# Fitting an antibody to a charged patch on an AsnC/Lrp domain

How does an antibody grip a surface that water already suits so well? This site mixes acidic and basic side chains with exposed backbone and a few greasy spots, so a binder must replace the hydrogen bonds it takes away while matching the charges. The target is an AsnC/Lrp ligand binding domain-containing transcription regulator from the Asgard group.

Target sequence: MVSVVVLIKAEAGTIWDACKHITEIDGITRADVVTGPYDVIAYAELPSVEDLRRLMKSVHEVEGINRTETCVSI

Starting antibody Fv: VH: QVQLQQSGPRLVRPSQTLSLTCAISGDSITNGRVYWSWIRQSPSRGLEWLGRTIKQSIWFNDYAVSVKSRITVNPDTSRNQFTLQLNSVTPEDTALYYCARLLKGFRMRLFDYWGQGTLVTVSS VL: QSALTQPASVSGSPGQSITISCTGTSSDVSRYDPRSWYQQHPDKAPKVLLYDVSTRASGVSSRFSGSKSGNTASLTISGLQAEDQADYHCSSYARSNPEVFGGGTKLTVL

All structures here are predictions, and the binding outcomes are computed from them rather than measured. Antibody residues are marked heavy or light and numbered sequentially along each chain. Each step modifies the running best, initially the starting design.

## Step 1: heavy R33N

Heavy Arg33, in CDR-H1, rests against target Thr29 and forms a salt bridge with target Glu45. Compared with the running best, R33N is predicted to be far worse and is dropped. No reliable binding pose emerges, probably because asparagine lacks arginine's reach and charge.

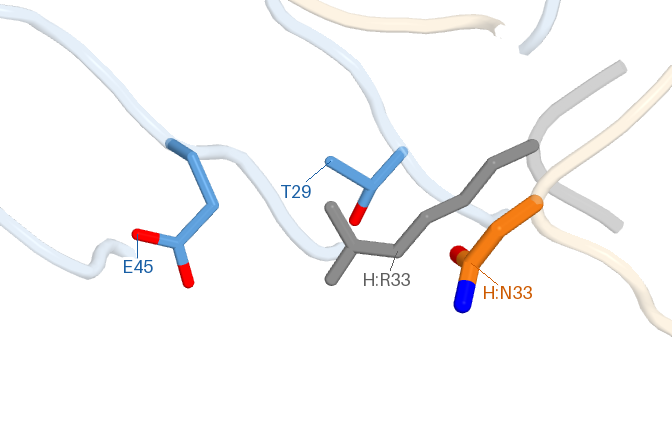
Heavy R33N beside target Thr29 and Glu45, with the old side chain gray, the new one orange and target residues blue. Only one of the repeated predictions is pictured each time, with dashes for its possible hydrogen bonds; some don't hold up in repeat predictions, and the text doesn't count them.

## Step 2: heavy Y35Q

Heavy Tyr35, in CDR-H1, only grazes target Thr23 and Glu24. Y35Q versus the running best: predicted binding is about equivalent. Glutamine hydrogen-bonds to target Glu24, and heavy Phe60 gains contact with target Thr23. These gains may merely offset losing the ring. Tyrosine stays.

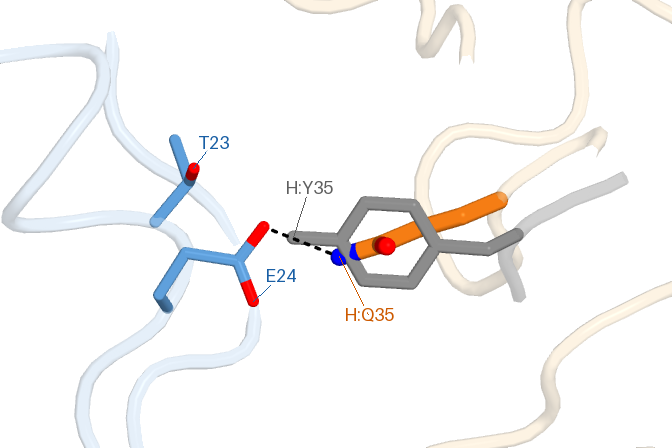
Heavy Y35Q beside target Thr23 and Glu24.

## Step 3: heavy L110K

Heavy Leu110, in CDR-H3, has no consistent contact with the target. Prediction marks L110K as probably a better binder, and it becomes the running best. Lysine makes no lasting contact either, so the contacts leave this gain unexplained.

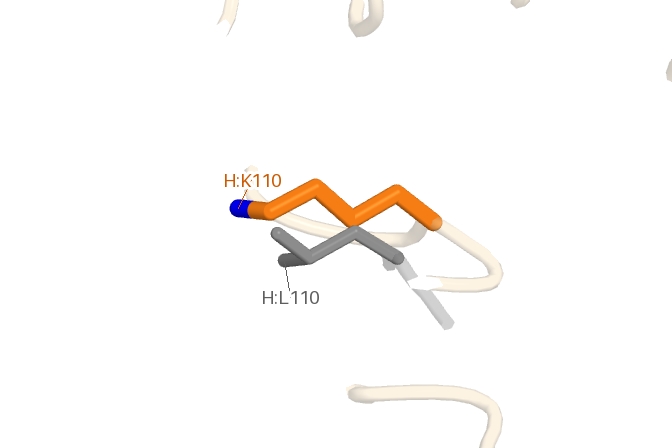
Heavy L110K, with no target residue close enough to draw.

## Step 4: heavy R33H and R52F

Heavy Arg33 touches target Thr29 and pairs with target Glu45, while heavy Arg52, in CDR-H2, pairs with target Glu24. The computed result is far worse than the running best, with no dependable pose. Losing the salt bridges is a likely cause, and both arginines stay.

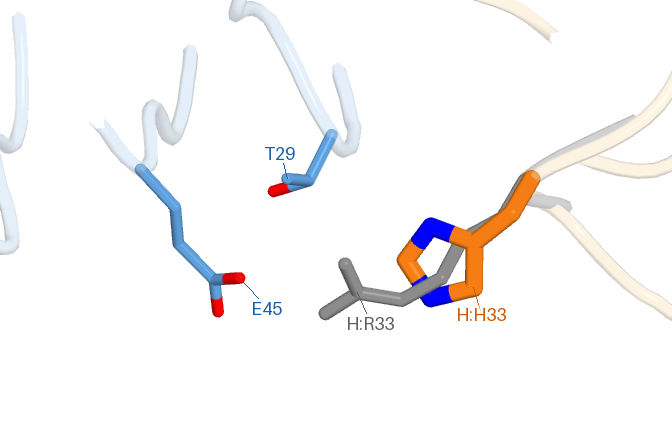
Heavy R33H overlaid on the earlier pose, near target Thr29 and Glu45.

## Step 5: heavy R52L and S57G

Heavy Arg52 bridges to target Glu24. Heavy Ser57, also in CDR-H2, leans on target Asp32 and hydrogen-bonds to it through its own backbone. Predicted binding is far weaker than for the running best, so neither change is kept. The pose is uncertain; lost charge pairing or a loop loosened by glycine could be responsible.

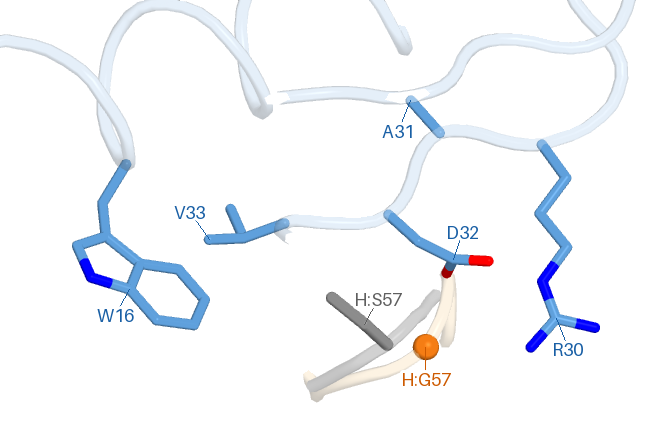
Heavy S57G overlaid on the earlier pose, near target Trp16, Asp32 and Val33.

## Step 6: heavy Q56D

Heavy Gln56, in CDR-H2, lies against target Thr23 and Arg30 and hydrogen-bonds to the backbone of target Ala31. Q56D is expected to be a far worse binder and is discarded. It cannot be placed reliably, perhaps because aspartate is shorter and its charged side chain cannot donate a hydrogen bond.

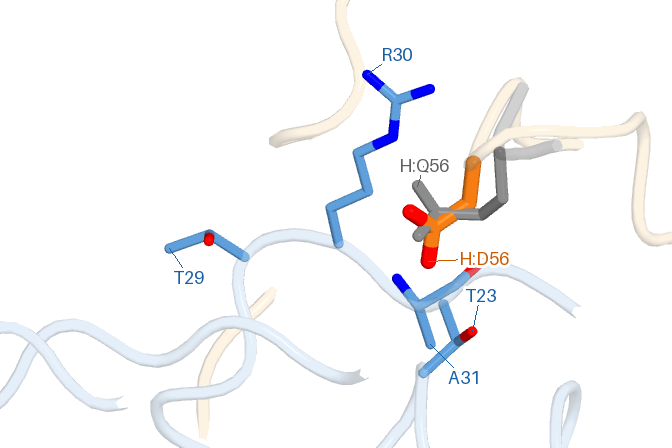
Heavy Q56D overlaid on the earlier pose, near target Thr23, Arg30 and Ala31.

## Step 7: heavy F60L and R107F

Heavy Phe60, in CDR-H2, covers target Trp16, Cys19 and Lys20. The backbone of heavy Arg107, in CDR-H3, hydrogen-bonds to target Asp26. Against the running best, the pair is modelled as far worse and is dropped. No convincing pose appears. Branched leucine may fit the target helix poorly, or a ring may not suit heavy position 107.

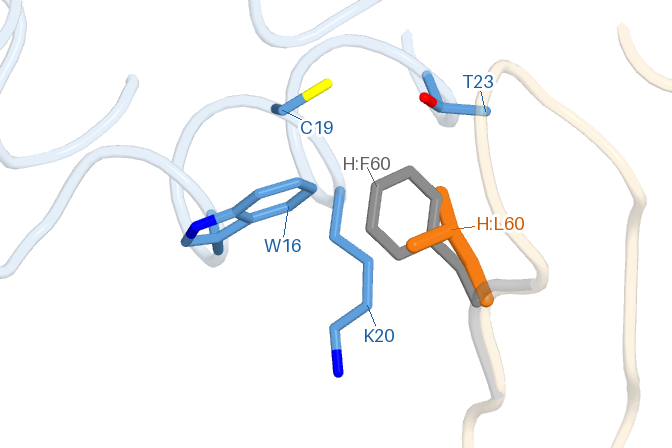
Heavy F60L overlaid on the earlier pose, near target Trp16, Cys19 and Lys20.

## Step 8: heavy I54N and Q56V

Heavy Ile54, in CDR-H2, brushes target Thr23, while heavy Gln56 engages target Thr23, Arg30 and Ala31. This pair versus the running best: far weaker predicted binding, so both changes are rejected. The pose is unresolved. Valine, like aspartate, lacks glutamine's length and amide, though I54N could also contribute.

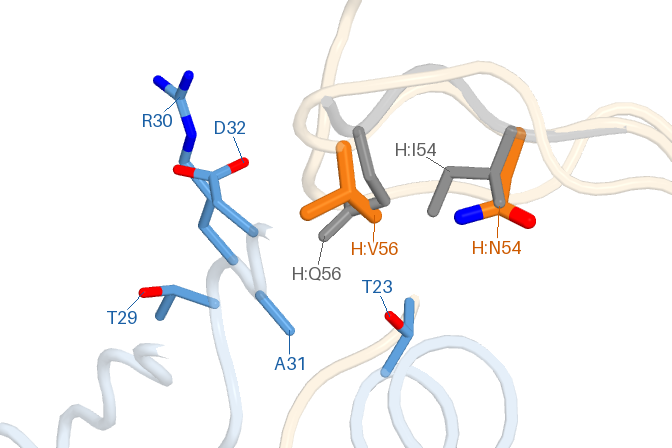
Heavy Q56V and I54N overlaid on the earlier pose, near target Thr23, Arg30 and Ala31.

## Step 9: heavy S57Q

Heavy Ser57 meets target Asp32 through packing and a backbone hydrogen bond. By prediction, S57Q is probably a better binder, and it is carried forward. Glutamine nestles against target Trp16, Asp32 and Val33 and hydrogen-bonds to that valine's backbone. Its extra length seems to bring a polar group within reach of the target strand.

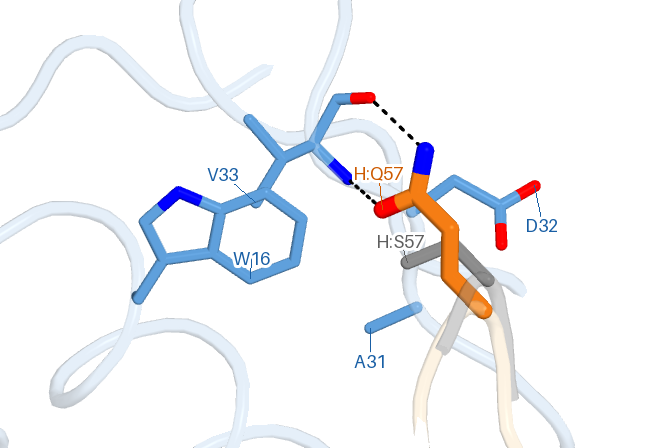
Heavy S57Q beside target Trp16, Asp32 and Val33.

## Step 10: heavy K104H and G105R

In CDR-H3, heavy Lys104 hydrogen-bonds to the backbone of target Thr23 and Ile28, and heavy Gly105 skims target Asp26. The prediction is far worse than for the running best, which stands. No trustworthy pose results. Histidine may fall short of the target's backbone carbonyls, or arginine may crowd the loop.

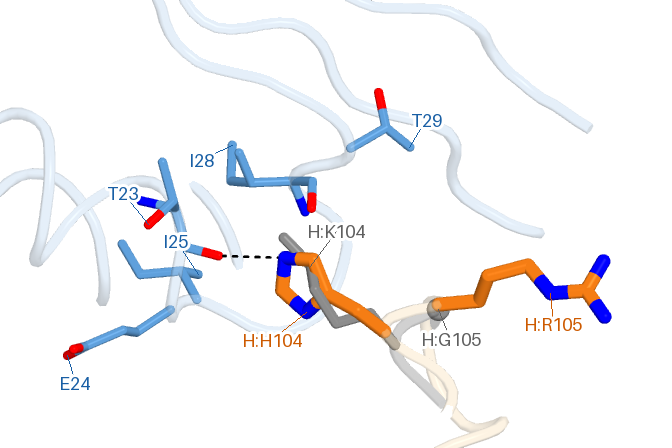
Heavy K104H and G105R beside target Thr23, Glu24 and Ile28.

## Step 11: heavy F60M and light Y93E

Heavy Phe60 sits on target Trp16, Cys19 and Lys20; light Tyr93, in CDR-L3, makes no persistent target contact. Predicted binding is stronger than for the running best, and both changes are kept. Methionine lies along target Lys20 and Thr23, while the glutamate finds no steady partner on the target. A flexible side chain may suit the helix, but either change could supply the gain.

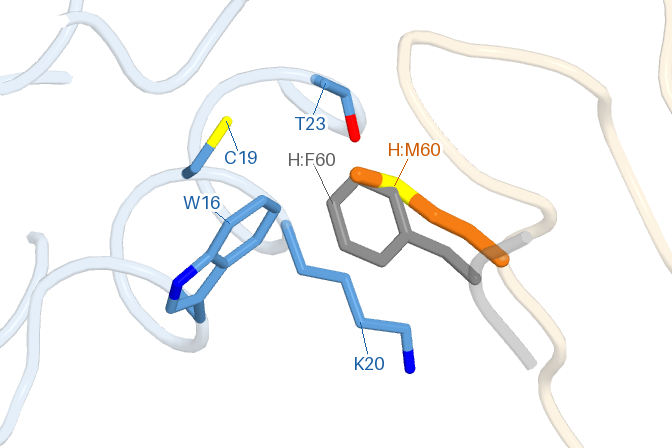
Heavy F60M beside target Trp16, Cys19, Lys20 and Thr23.

## Step 12: heavy N61W and K104H

Heavy Asn61, in CDR-H2, hydrogen-bonds through its backbone to target Lys20, and heavy Lys104 holds the backbone of target Thr23 and Ile28. This variant is expected to be a far worse binder and is set aside. Its placement is unreliable. Suspicion again falls on losing the lysine, although K104H has not been tested alone.

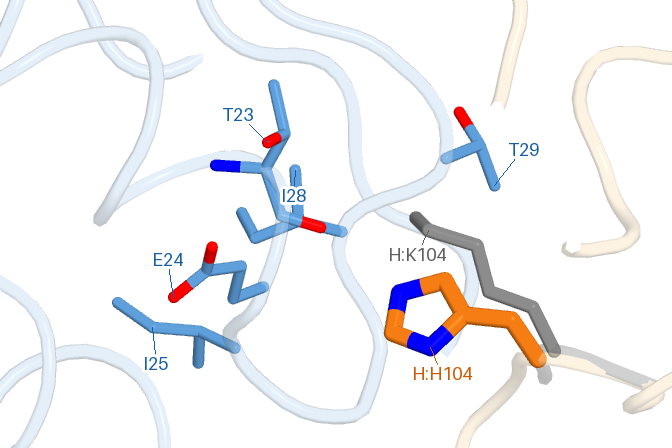
Heavy K104H overlaid on the earlier pose, near target Thr23 and Ile28.

## Step 13: heavy Y35T

Heavy Tyr35 makes only glancing contact with target Thr23 and Glu24. Relative to the running best, Y35T is computed to be far worse and is dropped. No clear pose forms. Such faint contacts hardly explain the loss; since glutamine is tolerated, short, branched threonine may support the neighbouring loops poorly.

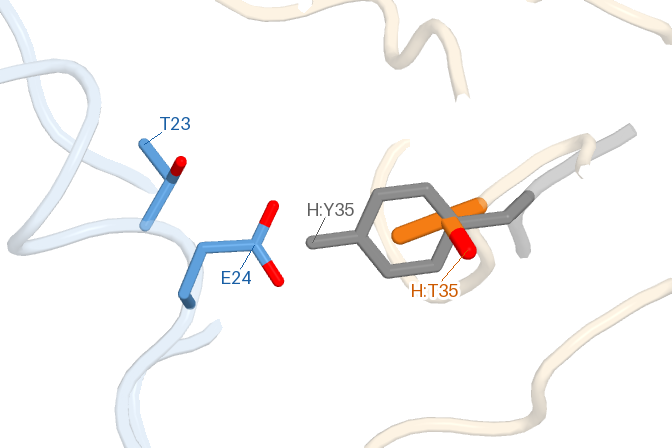
Heavy Y35T beside target Thr23 and Glu24.

## Step 14: heavy Y35N and Q57H

Heavy Tyr35 borders target Thr23 and Glu24, while heavy Gln57 contacts target Trp16, Asp32 and Val33. Modelled binding is far weaker than for the running best, so neither change survives. The pose is in doubt. Asparagine may be too short, like threonine, and histidine may miss glutamine's bond to the target backbone.

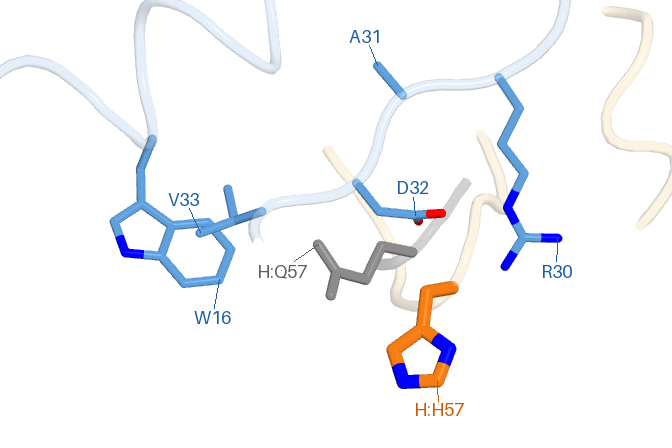
Heavy Q57H beside target Trp16, Asp32 and Val33.

## Step 15: heavy R107W

Heavy Arg107 uses its backbone to hydrogen-bond to target Asp26. Prediction marks R107W as probably a far worse binder, and arginine stays. There is no credible pose. Tryptophan has the same backbone groups, so its bulk or the loss of positive charge near an acidic patch may be to blame.

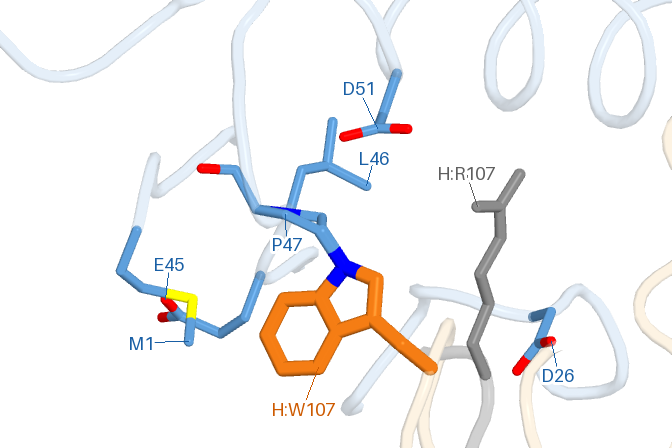
Heavy R107W beside target Asp26, Glu45, Pro47 and Asp51.

## The final design

The overall best carries heavy S57Q, F60M and L110K with light Y93E. It is predicted to bind far better than the start, though its modelled interface is only moderately confident.

Final sequence: VH: QVQLQQSGPRLVRPSQTLSLTCAISGDSITNGRVYWSWIRQSPSRGLEWLGRTIKQQIWMNDYAVSVKSRITVNPDTSRNQFTLQLNSVTPEDTALYYCARLLKGFRMRKFDYWGQGTLVTVSS VL: QSALTQPASVSGSPGQSITISCTGTSSDVSRYDPRSWYQQHPDKAPKVLLYDVSTRASGVSSRFSGSKSGNTASLTISGLQAEDQADYHCSSEARSNPEVFGGGTKLTVL

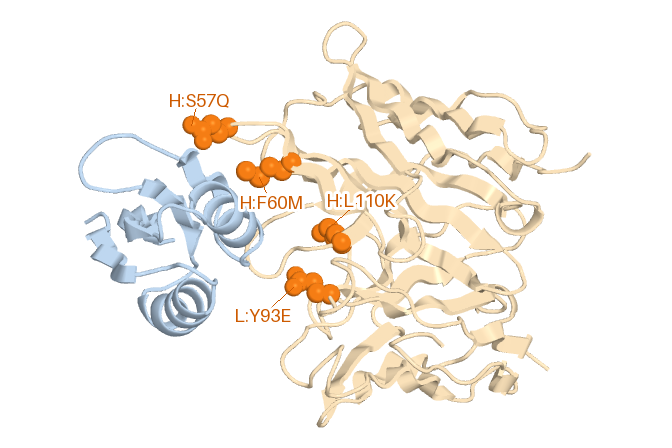
The final complex, with the target pale blue, the binder pale orange and side chains that differ from the start as orange spheres.

## What this target wants

The predictions favor a heavy-chain interface that answers acids with long, positive side chains: heavy Arg33 for target Glu45 and heavy Arg52 for target Glu24. Exposed target backbone appears to suit long hydrogen-bond donors such as heavy Gln57 and Lys104. Single changes support keeping heavy Arg33, Gln56, Gln57 and Arg107, whereas the case for heavy Arg52 and Lys104 rests on paired changes.

Nonpolar packing comes from heavy Ile58 on target Trp16 and heavy Phe106 around target Leu46 and Pro47, both untested, and from heavy Met60, whose benefit is inseparable from that of light Glu93. Heavy Lys110 is favored even without steady contact.

The predictions argue against removing the salt bridges, shortening heavy Gln56, putting a short side chain at heavy position 35, or placing an aromatic ring at heavy position 107.